Engineer: The target is an IrrE N-terminal-like domain-containing protein from Sphingomonadales, and the binder is a 77-residue minibinder. Here are the sequences.

Target: MSAPLTAAEQALQALGVTEPAEIDLEVVALSLGAKVKYRSLKSCEARIVGQNGRAIITIDSAATPQRRRFSIGHELGHWHRHRGLCLKCRSADIGRTLSDGRRTPLTAELQADAYASDLLLPGYIFRPLAGDIDRLTLASVKSLASQFKTSLTATTIRALSTNRFPALLICHSHEGMRWFRRPPLIPDRWFPRSDLLPESPTFRMLFNGGSEPSRPTVVKASCWFDTPIAERFTVTEQAFGLPNNRIATIVELTDPKMLEM

Starting binder: NDDDDDDDEEKEKRIKMLQNLMAKLYAQAKYLKKQLEKVPPNSKEAKEIMKELKAVHYQLGLAMEELQKLMPYAYMF

This is the structural model for those sequences.
């Protein structure tokens, strides 16, 4: 059986939420004694003020819809788990953890991020829908992201966390690899190259202004992994653009022998 | 609880250590790339610098992966 529901998932379940379209963070907030308001905020993306079991969550009206939804979830994480604290979050802090000068303990910020993620992409709803997917492609990720109203990056990372898809998500900028996600089912030898190779369609998208391919492209595994054995395999790749001249690539290990090593 | 506080404190120390390590590795990679520009392509010197740069990138990737296990929602939103 699956793991116990998290606090965020329990809040959704108590409201009878069974489908992605039913995830309404303002309603979840009301059920927890919090009311969401939208205002132009100059120094942060969100703040919460609470007393006597009630809270007001104020969200920066200039943020994107996806960012606003995450910010609500983050503040609800503080409210549900940390009760009544008046917290101010800078835009750089939400969805990322920094060591510089924050008032809230780092672990409390990590718990709030986890809470927001479980509200937006609850496992008991996400896992069955991901289970209907045969291969993790840009098309299948776009379908899930549309249903959950989440970014392609967030949706892909959640899908990889199910440990059901033999794929990596790798982010590059013009300066090289910025981060990657490799689920546990992928053997350690499949460590991504730091630099993109010109033979990869992703290289052309990032450096030469190419468009997203309509489908995954088969390439030599040596395009992505710098190990001699990679010459024996092919993988599929498909990428999507990110802000600030970055690109994220889904690299699927399509040969089962790659997982046996 | 006391056990939870100790675990949280250790986690935060590890995160800071990894962030500092990554900063040092980024600086080393930048330095090596500058040195690579100063030598003839395909020279013995260039090959040694590329080998060293490859090792730096590998260690950076290991640090990235461990950091993301400690902060699983980084870059997500």
């Amino acid at each position: 059986m699956s793991a116990p529901l998290t606090a965020a998932e329990q809040a959704l379940q108590a409201l009878g939420v069974t489908e992605p379209a039913e995830i309404d963070l303002e309603v979840v907030a009301l059920s927890l004694g919090a009311k969401v308001k939208y205002r132009s905020l100059k120094s942060c993306e969100a703040r919460i003020v609470g007393q006597n079991g009630r809270a007001i969550i104020t969200i920066d009206s200039a943020a994107t819809p996806q960012r606003r939804r995450f910010s609500i979830g983050h503040e609800l994480g503080h409210w549900h788990r940390h009760r009544g604290l008046c917290l101010k979050c800078r835009s750089a802090d939400i969805g990322r953890t920094l060591s510089d000068g924050r008032r809230t303990p780092l672990t409390a910020e990590l718990q709030a991020d986890a809470y927001a993620s479980d509200l937006l992409l609850p496992g008991y709803i996400f896992r069955p829908l991901a289970g209907d997917i045969d291969r993790l492609t840009l098309a299948s990720v776009k379908s899930l992201a549309s249903q959950f109203k989440t970014s392609l990056t967030a949706t892909t990372i959640r899908a990889l966390s199910t440990n059901r898809f033999p794929a990596l998500l790798i982010c590059h900028s013009h300066e090289g690899m910025r981060w990657f996600r490799r689920p546990p089912l992928i053997p350690d030898r499949w460590f991504p190259r730091s630099d993109l190779l010109p033979e990869s369609p992703t290289f052309r998208m990032l450096f030469n202004g190419g468009s997203e391919p309509s489908r995954p492209t088969v390439v030599k595994a040596s395009c992505w992994f710098d190990t001699p054995i990679a010459e024996r395999f092919t993988v599929t790749e498909q990428a999507f653009g990110l802000p600030n001249n970055r690109i994220a690539t889904i690299v699927e290990l399509t040969d089962p022998k790659m997982l046996e090593m | 609880n006391d056990d939870d506080d100790d675990d949280d404190e250790e986690k935060e120390k590890r995160i800071k250590m990894l962030q500092n390590l990554m900063a040092k590795l980024y600086a080393q990679a930048k330095y090596l790339k500058k040195q690579l520009e100063k030598v003839p392509p395909n020279s013995k010197e260039a090959k040694e610098i590329m080998k060293e740069l490859k090792a730096v990138h590998y260690q950076l990737g290991l640090a990235m992966e461990e950091l993301q296990k400690l902060m699983p929602y980084a870059y997500m939103f």

How does the starting design sit?

Analyst: Two binder helices and a C-terminal loop share the work. On helix 1, Glu12 and Ile15 lie against the target's Leu106. On helix 2, Lys54 pairs with the target's Asp226, Glu65 with its Arg182, and Gln68 hydrogen-bonds to its Arg181. In the loop, Tyr75 lies on the target's Trp179, while Phe77 sits among its Phe70, Ser117, Leu120 and Ala154. All of this is computed, not measured: the structures are predicted, and each verdict on binding is read from how good the modelled interface looks.

Engineer: The first mutant carries four changes: Gln19 to Ile, Gln68 to Met, Tyr75 to Gln and Phe77 to Val. What is at stake?

Analyst: Gln19 has no steady target contact. Gln68 hydrogen-bonds to the target's Arg181, Tyr75 covers Trp179, and Phe77 fills its greasy site while its backbone bonds to Arg67. Predicted affinity decreases, so the starting design remains the best design so far. The model finds no reliable placement for the mutant, leaving its new contacts unreadable. Two aromatic rings and a polar partner for Arg181 go at once, which probably hurts, but the blame can't be divided.

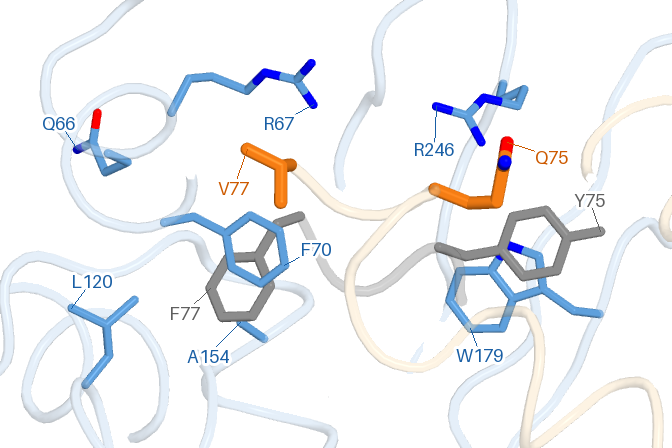
Close-up of Phe77 to Val and Tyr75 to Gln, with old side chains gray, new ones orange, and the target's Arg67, Phe70, Leu120, Ala154 and Trp179 among the residues in blue. Here and below, any dashes link polar atoms that lie close in one sampled model; only those that persist from model to model count as bonds in the text.

Engineer: Next, a single change: Phe77 to Thr.

Analyst: The old ring touches the target's Phe70, Ser117, Leu120 and Ala154. Predicted affinity decreases sharply, and the change is dropped. Again the mutant has no dependable placement. Thr is small and partly polar, so it likely fills this mostly nonpolar site poorly.

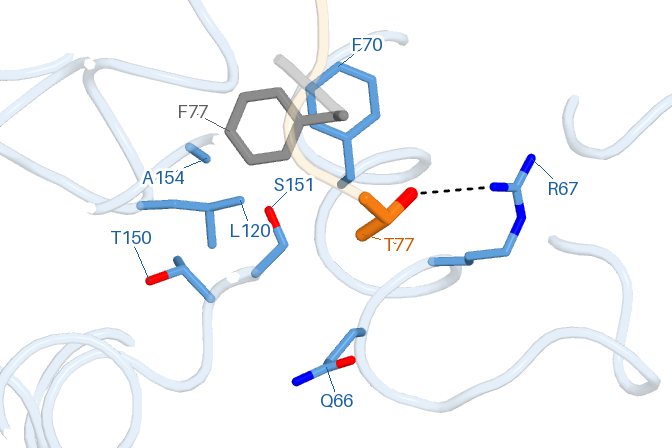
Close-up of Phe77 to Thr, with the target's Arg67, Phe70, Leu120 and Ala154 among the residues drawn.

Engineer: Now four together: Leu62 to Phe, Glu65 to Asn, Tyr75 to Arg and Phe77 to Met.

Analyst: Leu62 rests on the target's Phe191, Glu65 forms a salt bridge with Arg182, Tyr75 meets Trp179, and Phe77 holds its usual site. There is a large decrease in predicted affinity, so nothing carries forward. The new contacts can't be trusted. Asn has no charge to offer Arg182, a plausible part of the loss, though the other three changes may matter as much.

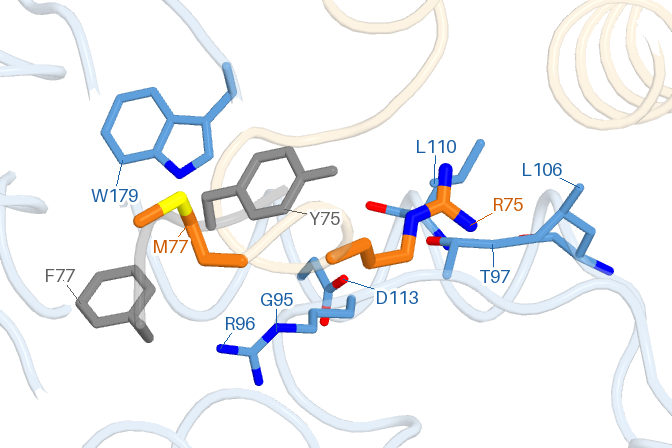
Close-up of Phe77 to Met and Tyr75 to Arg, laid onto the earlier design's pose, with the target's Leu106, Leu110, Asp113 and Trp179 among the residues drawn.

Engineer: What about Glu65 to Thr alone?

Analyst: Glu65 lies against the target's Phe180 and pairs with Arg182. Predicted affinity decreases by a wide margin, and Glu65 stays. The mutant's own arrangement is too uncertain to describe. The likely reason is charge: Thr is neutral and can't form that salt bridge.

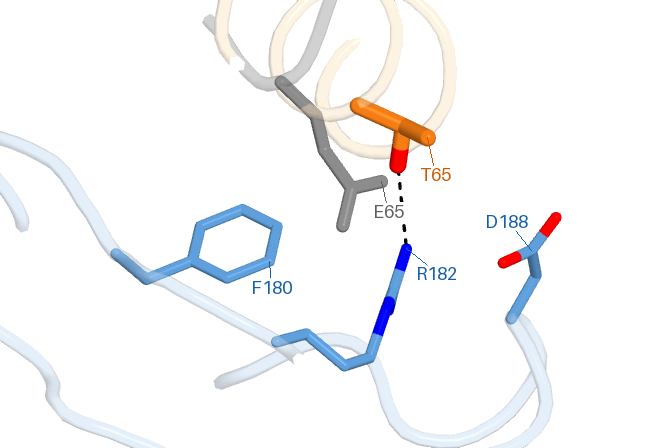
Close-up of Glu65 to Thr, with the target's Phe180, Arg182 and Asp188 drawn.

Engineer: Another set of four: Glu12 to Gln, Tyr73 to His, Tyr75 to Ser and Phe77 to Tyr.

Analyst: Glu12 hydrogen-bonds to the backbone of the target's Leu106 and Thr107. Tyr73 touches Asp113, Ala114 and Ser117, Tyr75 touches Trp179, and Phe77 occupies the Phe70 site. Predicted affinity again decreases greatly, leaving the best design so far unchanged. With no firm placement, the contacts don't say which change does the damage. Tyr at 77 keeps a ring but adds a polar hydroxyl, which may suit a greasy site less well.

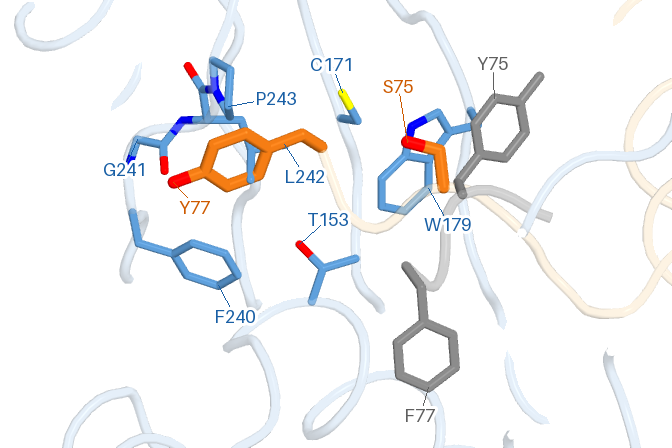
Close-up of Phe77 to Tyr and Tyr75 to Ser, laid onto the earlier design's pose, with the target's Thr153, Trp179 and Phe240 among the residues drawn.

Engineer: And Gln68 to Asn, by itself?

Analyst: Gln68 touches the target's Arg181 and hydrogen-bonds to it. Predicted affinity is essentially unchanged, so the change isn't adopted. Asn68 keeps the bond to Arg181 and adds one to the backbone of Phe180. Both side chains end in the same amide group, which probably explains the similar result.

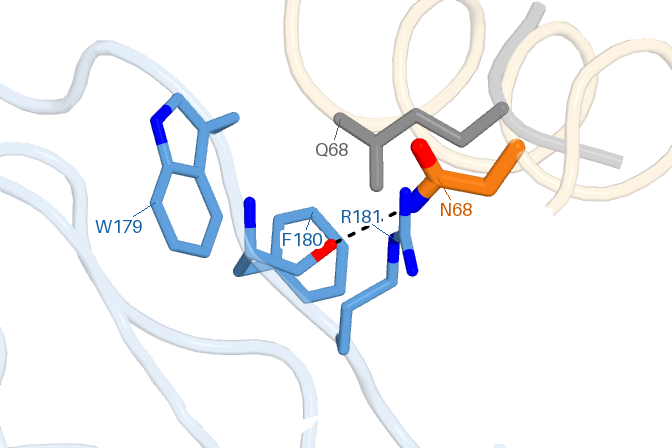
Close-up of Gln68 to Asn, with the target's Trp179, Phe180 and Arg181 drawn.

Engineer: Then Leu62 to Ile, Glu65 to Gln, Met71 to Leu and Phe77 to Leu, all at once.

Analyst: The old residues meet the target's Phe191 (Leu62), Phe180 and Arg182 (Glu65), Leu110 (Met71) and the Phe70 site (Phe77). Predicted affinity decreases strongly, and all four changes are left behind. The mutant's contacts are unresolved. Gln65 is nearly the size of Glu but uncharged, so a lost salt bridge is one candidate cause among several.

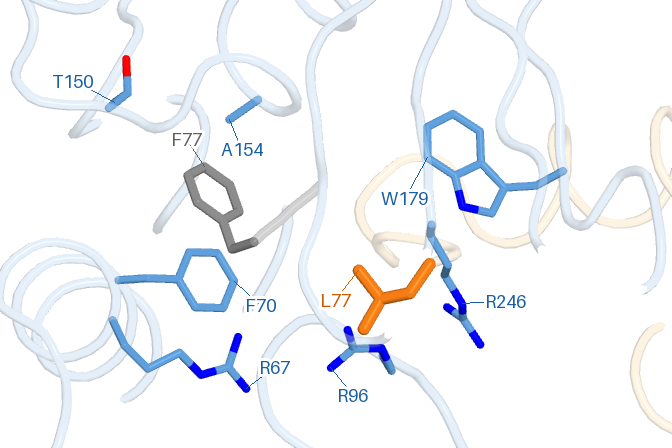
Close-up of Phe77 to Leu, laid onto the earlier design's pose, with the target's Arg67, Phe70, Ala154 and Trp179 among the residues drawn.

Engineer: The next four are Asp8 to Asn, Glu12 to Asp, Glu65 to Asp and Met71 to Tyr.

Analyst: Asp8 touches the target's Thr107, Glu12 bonds to the backbone there and at Leu106, Glu65 pairs with Arg182, and Met71 sits on Leu110. Predicted affinity decreases, and the best design so far still stands. No trustworthy contacts emerge. Asp keeps the charge of Glu but is shorter, so reach may be the problem at 12 or 65; the set can't settle it.

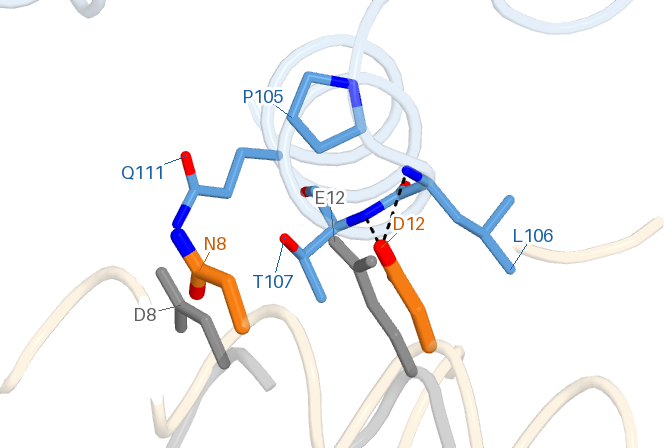
Close-up of Glu12 to Asp and Asp8 to Asn, with the target's Leu106, Thr107 and Gln111 among the residues drawn.

Engineer: Now His57 to Gln on helix 2.

Analyst: His57 touches the target's Ser194 and hydrogen-bonds to it. Predicted affinity increases by a large margin, and this mutant becomes the best design so far. Gln57 still touches Ser194 but now hydrogen-bonds to Asp195. A flexible amide may suit this polar edge, though one exchanged bond hardly explains so large a gain.

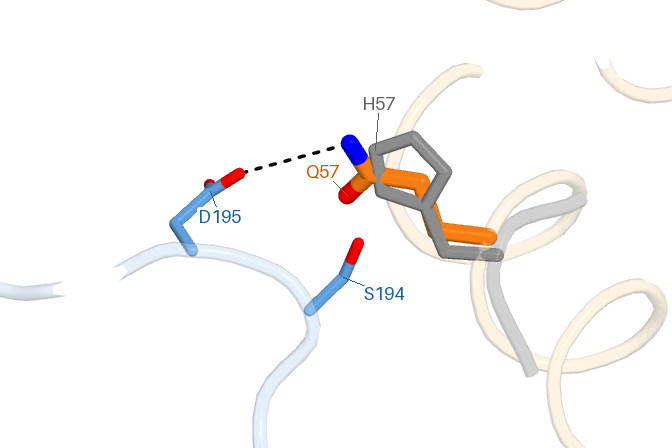
Close-up of His57 to Gln, with the target's Ser194 and Asp195 drawn.

Engineer: With Gln57 in place, what does Asp8 to Phe do?

Analyst: Asp8 rests against the target's Thr107. Predicted affinity decreases heavily, so Asp8 returns. Phe8 reaches both Thr107 and Gln111, yet the whole binder shifts: Gln57 loses its bond to Asp195, and the backbone of Ala74 loses its bond to Arg181. The bulky ring probably gains less locally than the shift costs.

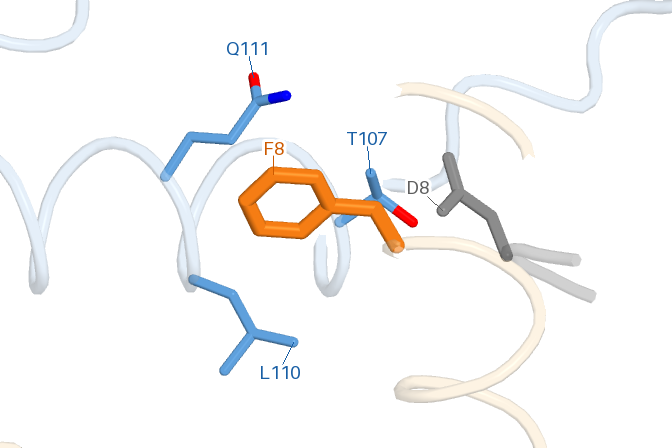
Close-up of Asp8 to Phe, with the target's Thr107, Leu110 and Gln111 drawn.

Engineer: The same Asp8 to Phe returns with Tyr26 to Arg, Tyr75 to His and Phe77 to Trp. Does the company matter?

Analyst: Tyr26 touches the target's Arg178, Tyr75 its Trp179, and Phe77 the Phe70 site. Predicted affinity increases, and all four changes join the best design so far. Trp77 spreads over Phe70, Leu120, Leu121 and Ala154 and hydrogen-bonds to Ser117. Arg26 bonds to the backbone of Arg178, despite the like charge nearby, and His75 stays on Trp179. Trp's larger ring may help, but the gain belongs to the set; Phe8 alone gave the opposite result.

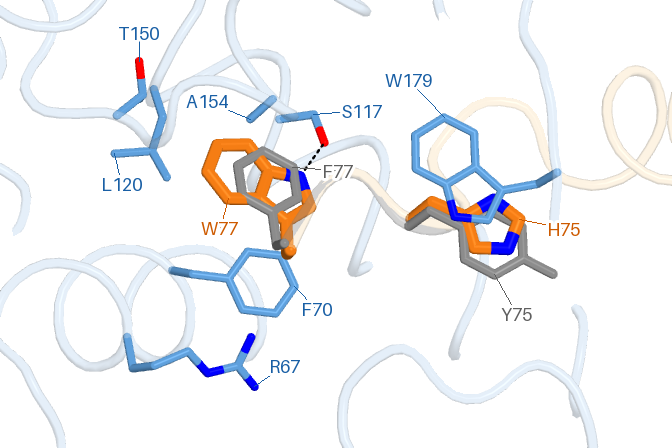
Close-up of Phe77 to Trp and Tyr75 to His, with the target's Phe70, Ser117, Ala154 and Trp179 among the residues drawn.

Engineer: A single change again: Lys16 to Arg on helix 1.

Analyst: Lys16 has no steady target contact. Predicted affinity holds level, and Lys16 is kept. Arg16 finds no lasting partner either. Both are positively charged and neither engages the target, so a flat result is unsurprising.

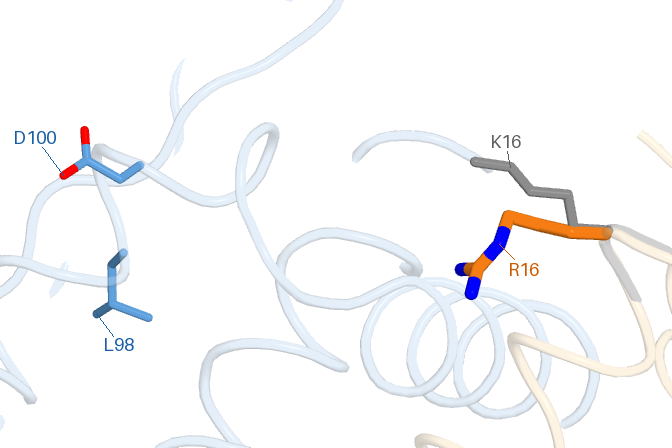
Close-up of Lys16 to Arg, with the target's Leu98 and Asp100 drawn.

Engineer: And Pro72 to Trp, in the loop?

Analyst: The backbone of Pro72 hydrogen-bonds to the target's Arg181. Predicted affinity decreases severely, so Pro72 stays. Trp72 keeps that bond and touches Ile157, Leu160, Ser161 and Arg182 besides. Elsewhere, Tyr58 leaves Phe191 and Trp77 loses its bond to Ser117. Such a bulky side chain probably disturbs its neighbours more than its own contacts repay.

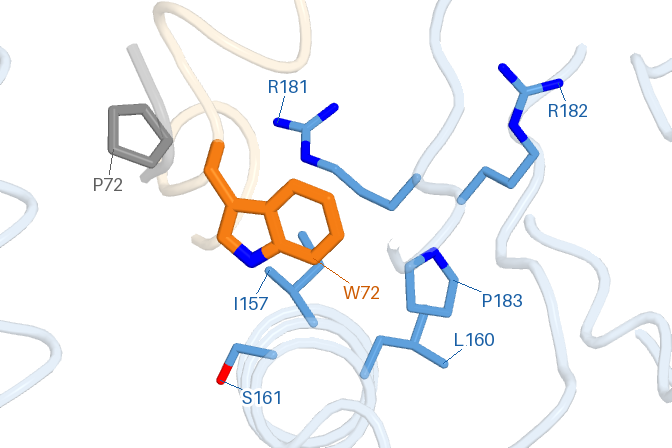
Close-up of Pro72 to Trp, with the target's Ile157, Leu160, Arg181 and Arg182 among the residues drawn.

Engineer: Back to position 68: Gln68 to Asp.

Analyst: Gln68 now hydrogen-bonds to the target's Arg181 and to the backbone of Phe180. Predicted affinity increases, making this the best design so far. Asp68 gives up those bonds for a salt bridge with Arg181, and His75 gains a hydrogen bond to Trp179. Opposite charge is the likely advantage.

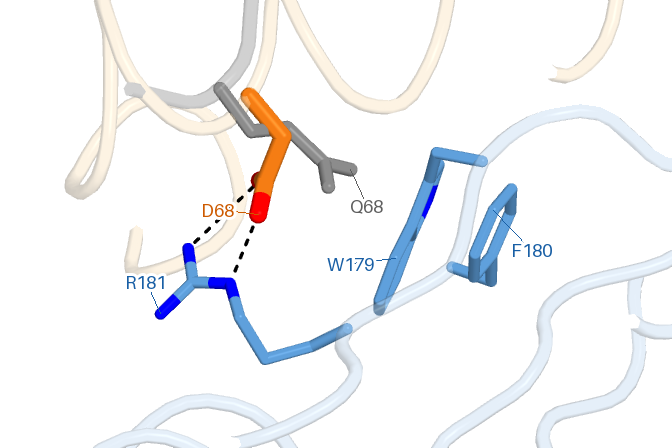
Close-up of Gln68 to Asp, with the target's Trp179, Phe180 and Arg181 drawn.

Engineer: Tyr58 to Trp?

Analyst: Tyr58 lies on the target's Phe191. Predicted affinity barely moves, and Tyr58 is retained. Trp58 covers Phe191 too, while Trp77 loses touch with Ser71 and His74. One aromatic ring probably stands in for another here.

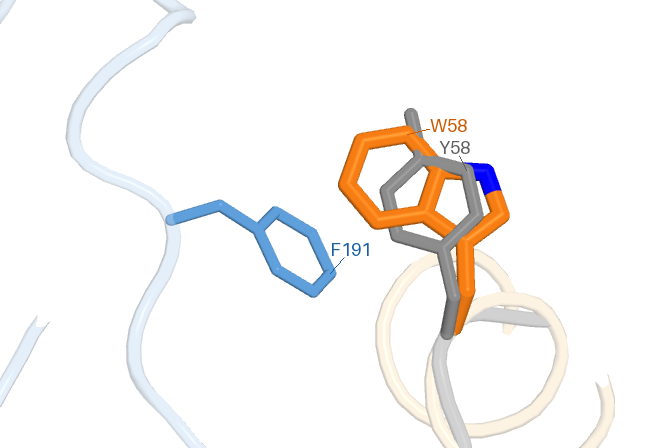
Close-up of Tyr58 to Trp, with the target's Phe191 drawn.

Engineer: Then Glu65 to Leu.

Analyst: Glu65 touches the target's Phe180 and pairs with Arg182. Predicted affinity decreases, so Glu65 remains. Leu65 still covers Phe180, but the salt bridge is gone, and Leu62 comes away from Phe191. Grease alone apparently doesn't replace the charge.

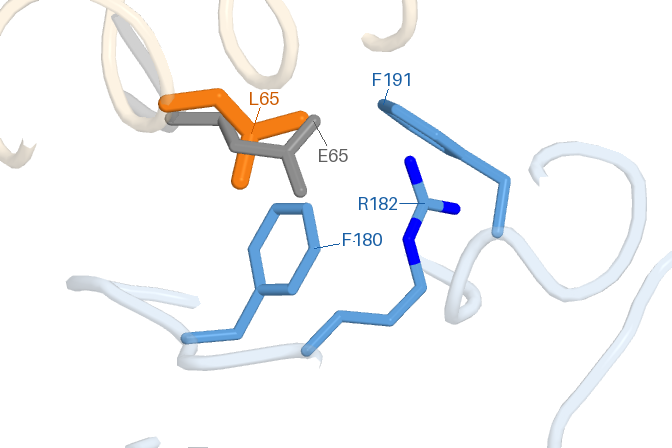
Close-up of Glu65 to Leu, with the target's Phe180, Arg182 and Phe191 drawn.

Engineer: Last, Glu12 to Lys.

Analyst: In this version Glu12 simply lies against the target's Leu106. Predicted affinity decreases, and Glu12 is kept. Lys12 touches Leu106 as well, but Arg26 loses its bond to the backbone of Met177 and Met76 leaves Phe70 and Ser117. The charge is reversed, yet the contacts don't show why that reaches so far.

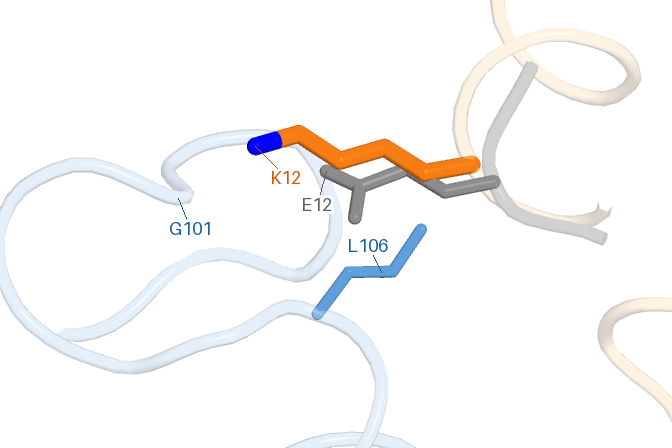
Close-up of Glu12 to Lys, with the target's Gly101 and Leu106 drawn.

Engineer: So which design finishes best?

Analyst: The one with Phe8, Arg26, Gln57, Asp68, His75 and Trp77. Its predicted affinity is far above the start's, though real binding is unknown.

Final binder: NDDDDDDFEEKEKRIKMLQNLMAKLRAQAKYLKKQLEKVPPNSKEAKEIMKELKAVQYQLGLAMEELDKLMPYAHMW

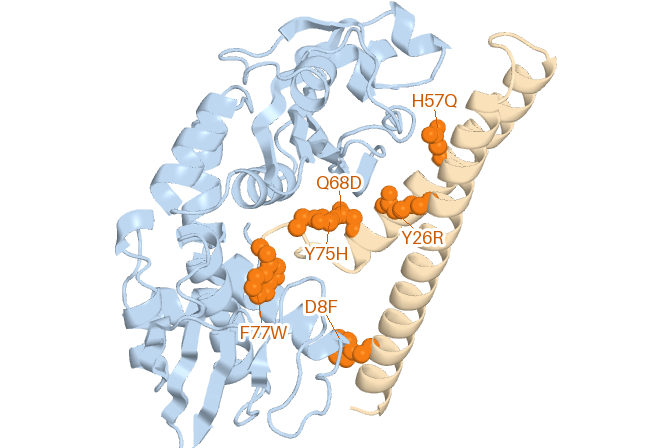
The whole final complex, target pale blue and binder pale orange, with side chains that differ from the start as orange spheres.

Engineer: What does this target want from a binder?

Analyst: The predictions favor a large, mostly nonpolar aromatic at 77, facing the target's Phe70 and its neighbours. Thr fails there alone; Val, Met, Leu and Tyr appear only in sets that fall, and Trp in one that rises. Facing the target's arginines, they favor acids: Glu at 65 for Arg182, where neither Thr nor Leu substitutes, and Asp at 68 for Arg181, with Asn merely matching Gln. Gln suits 57, beside Ser194 and Asp195. Position 58 wants an aromatic on Phe191, Tyr or Trp. Keep Glu12 rather than Lys, and avoid a bulky Trp at 72. Phe8 is favored only in company, and the separate worth of Arg26 and His75 remains untested.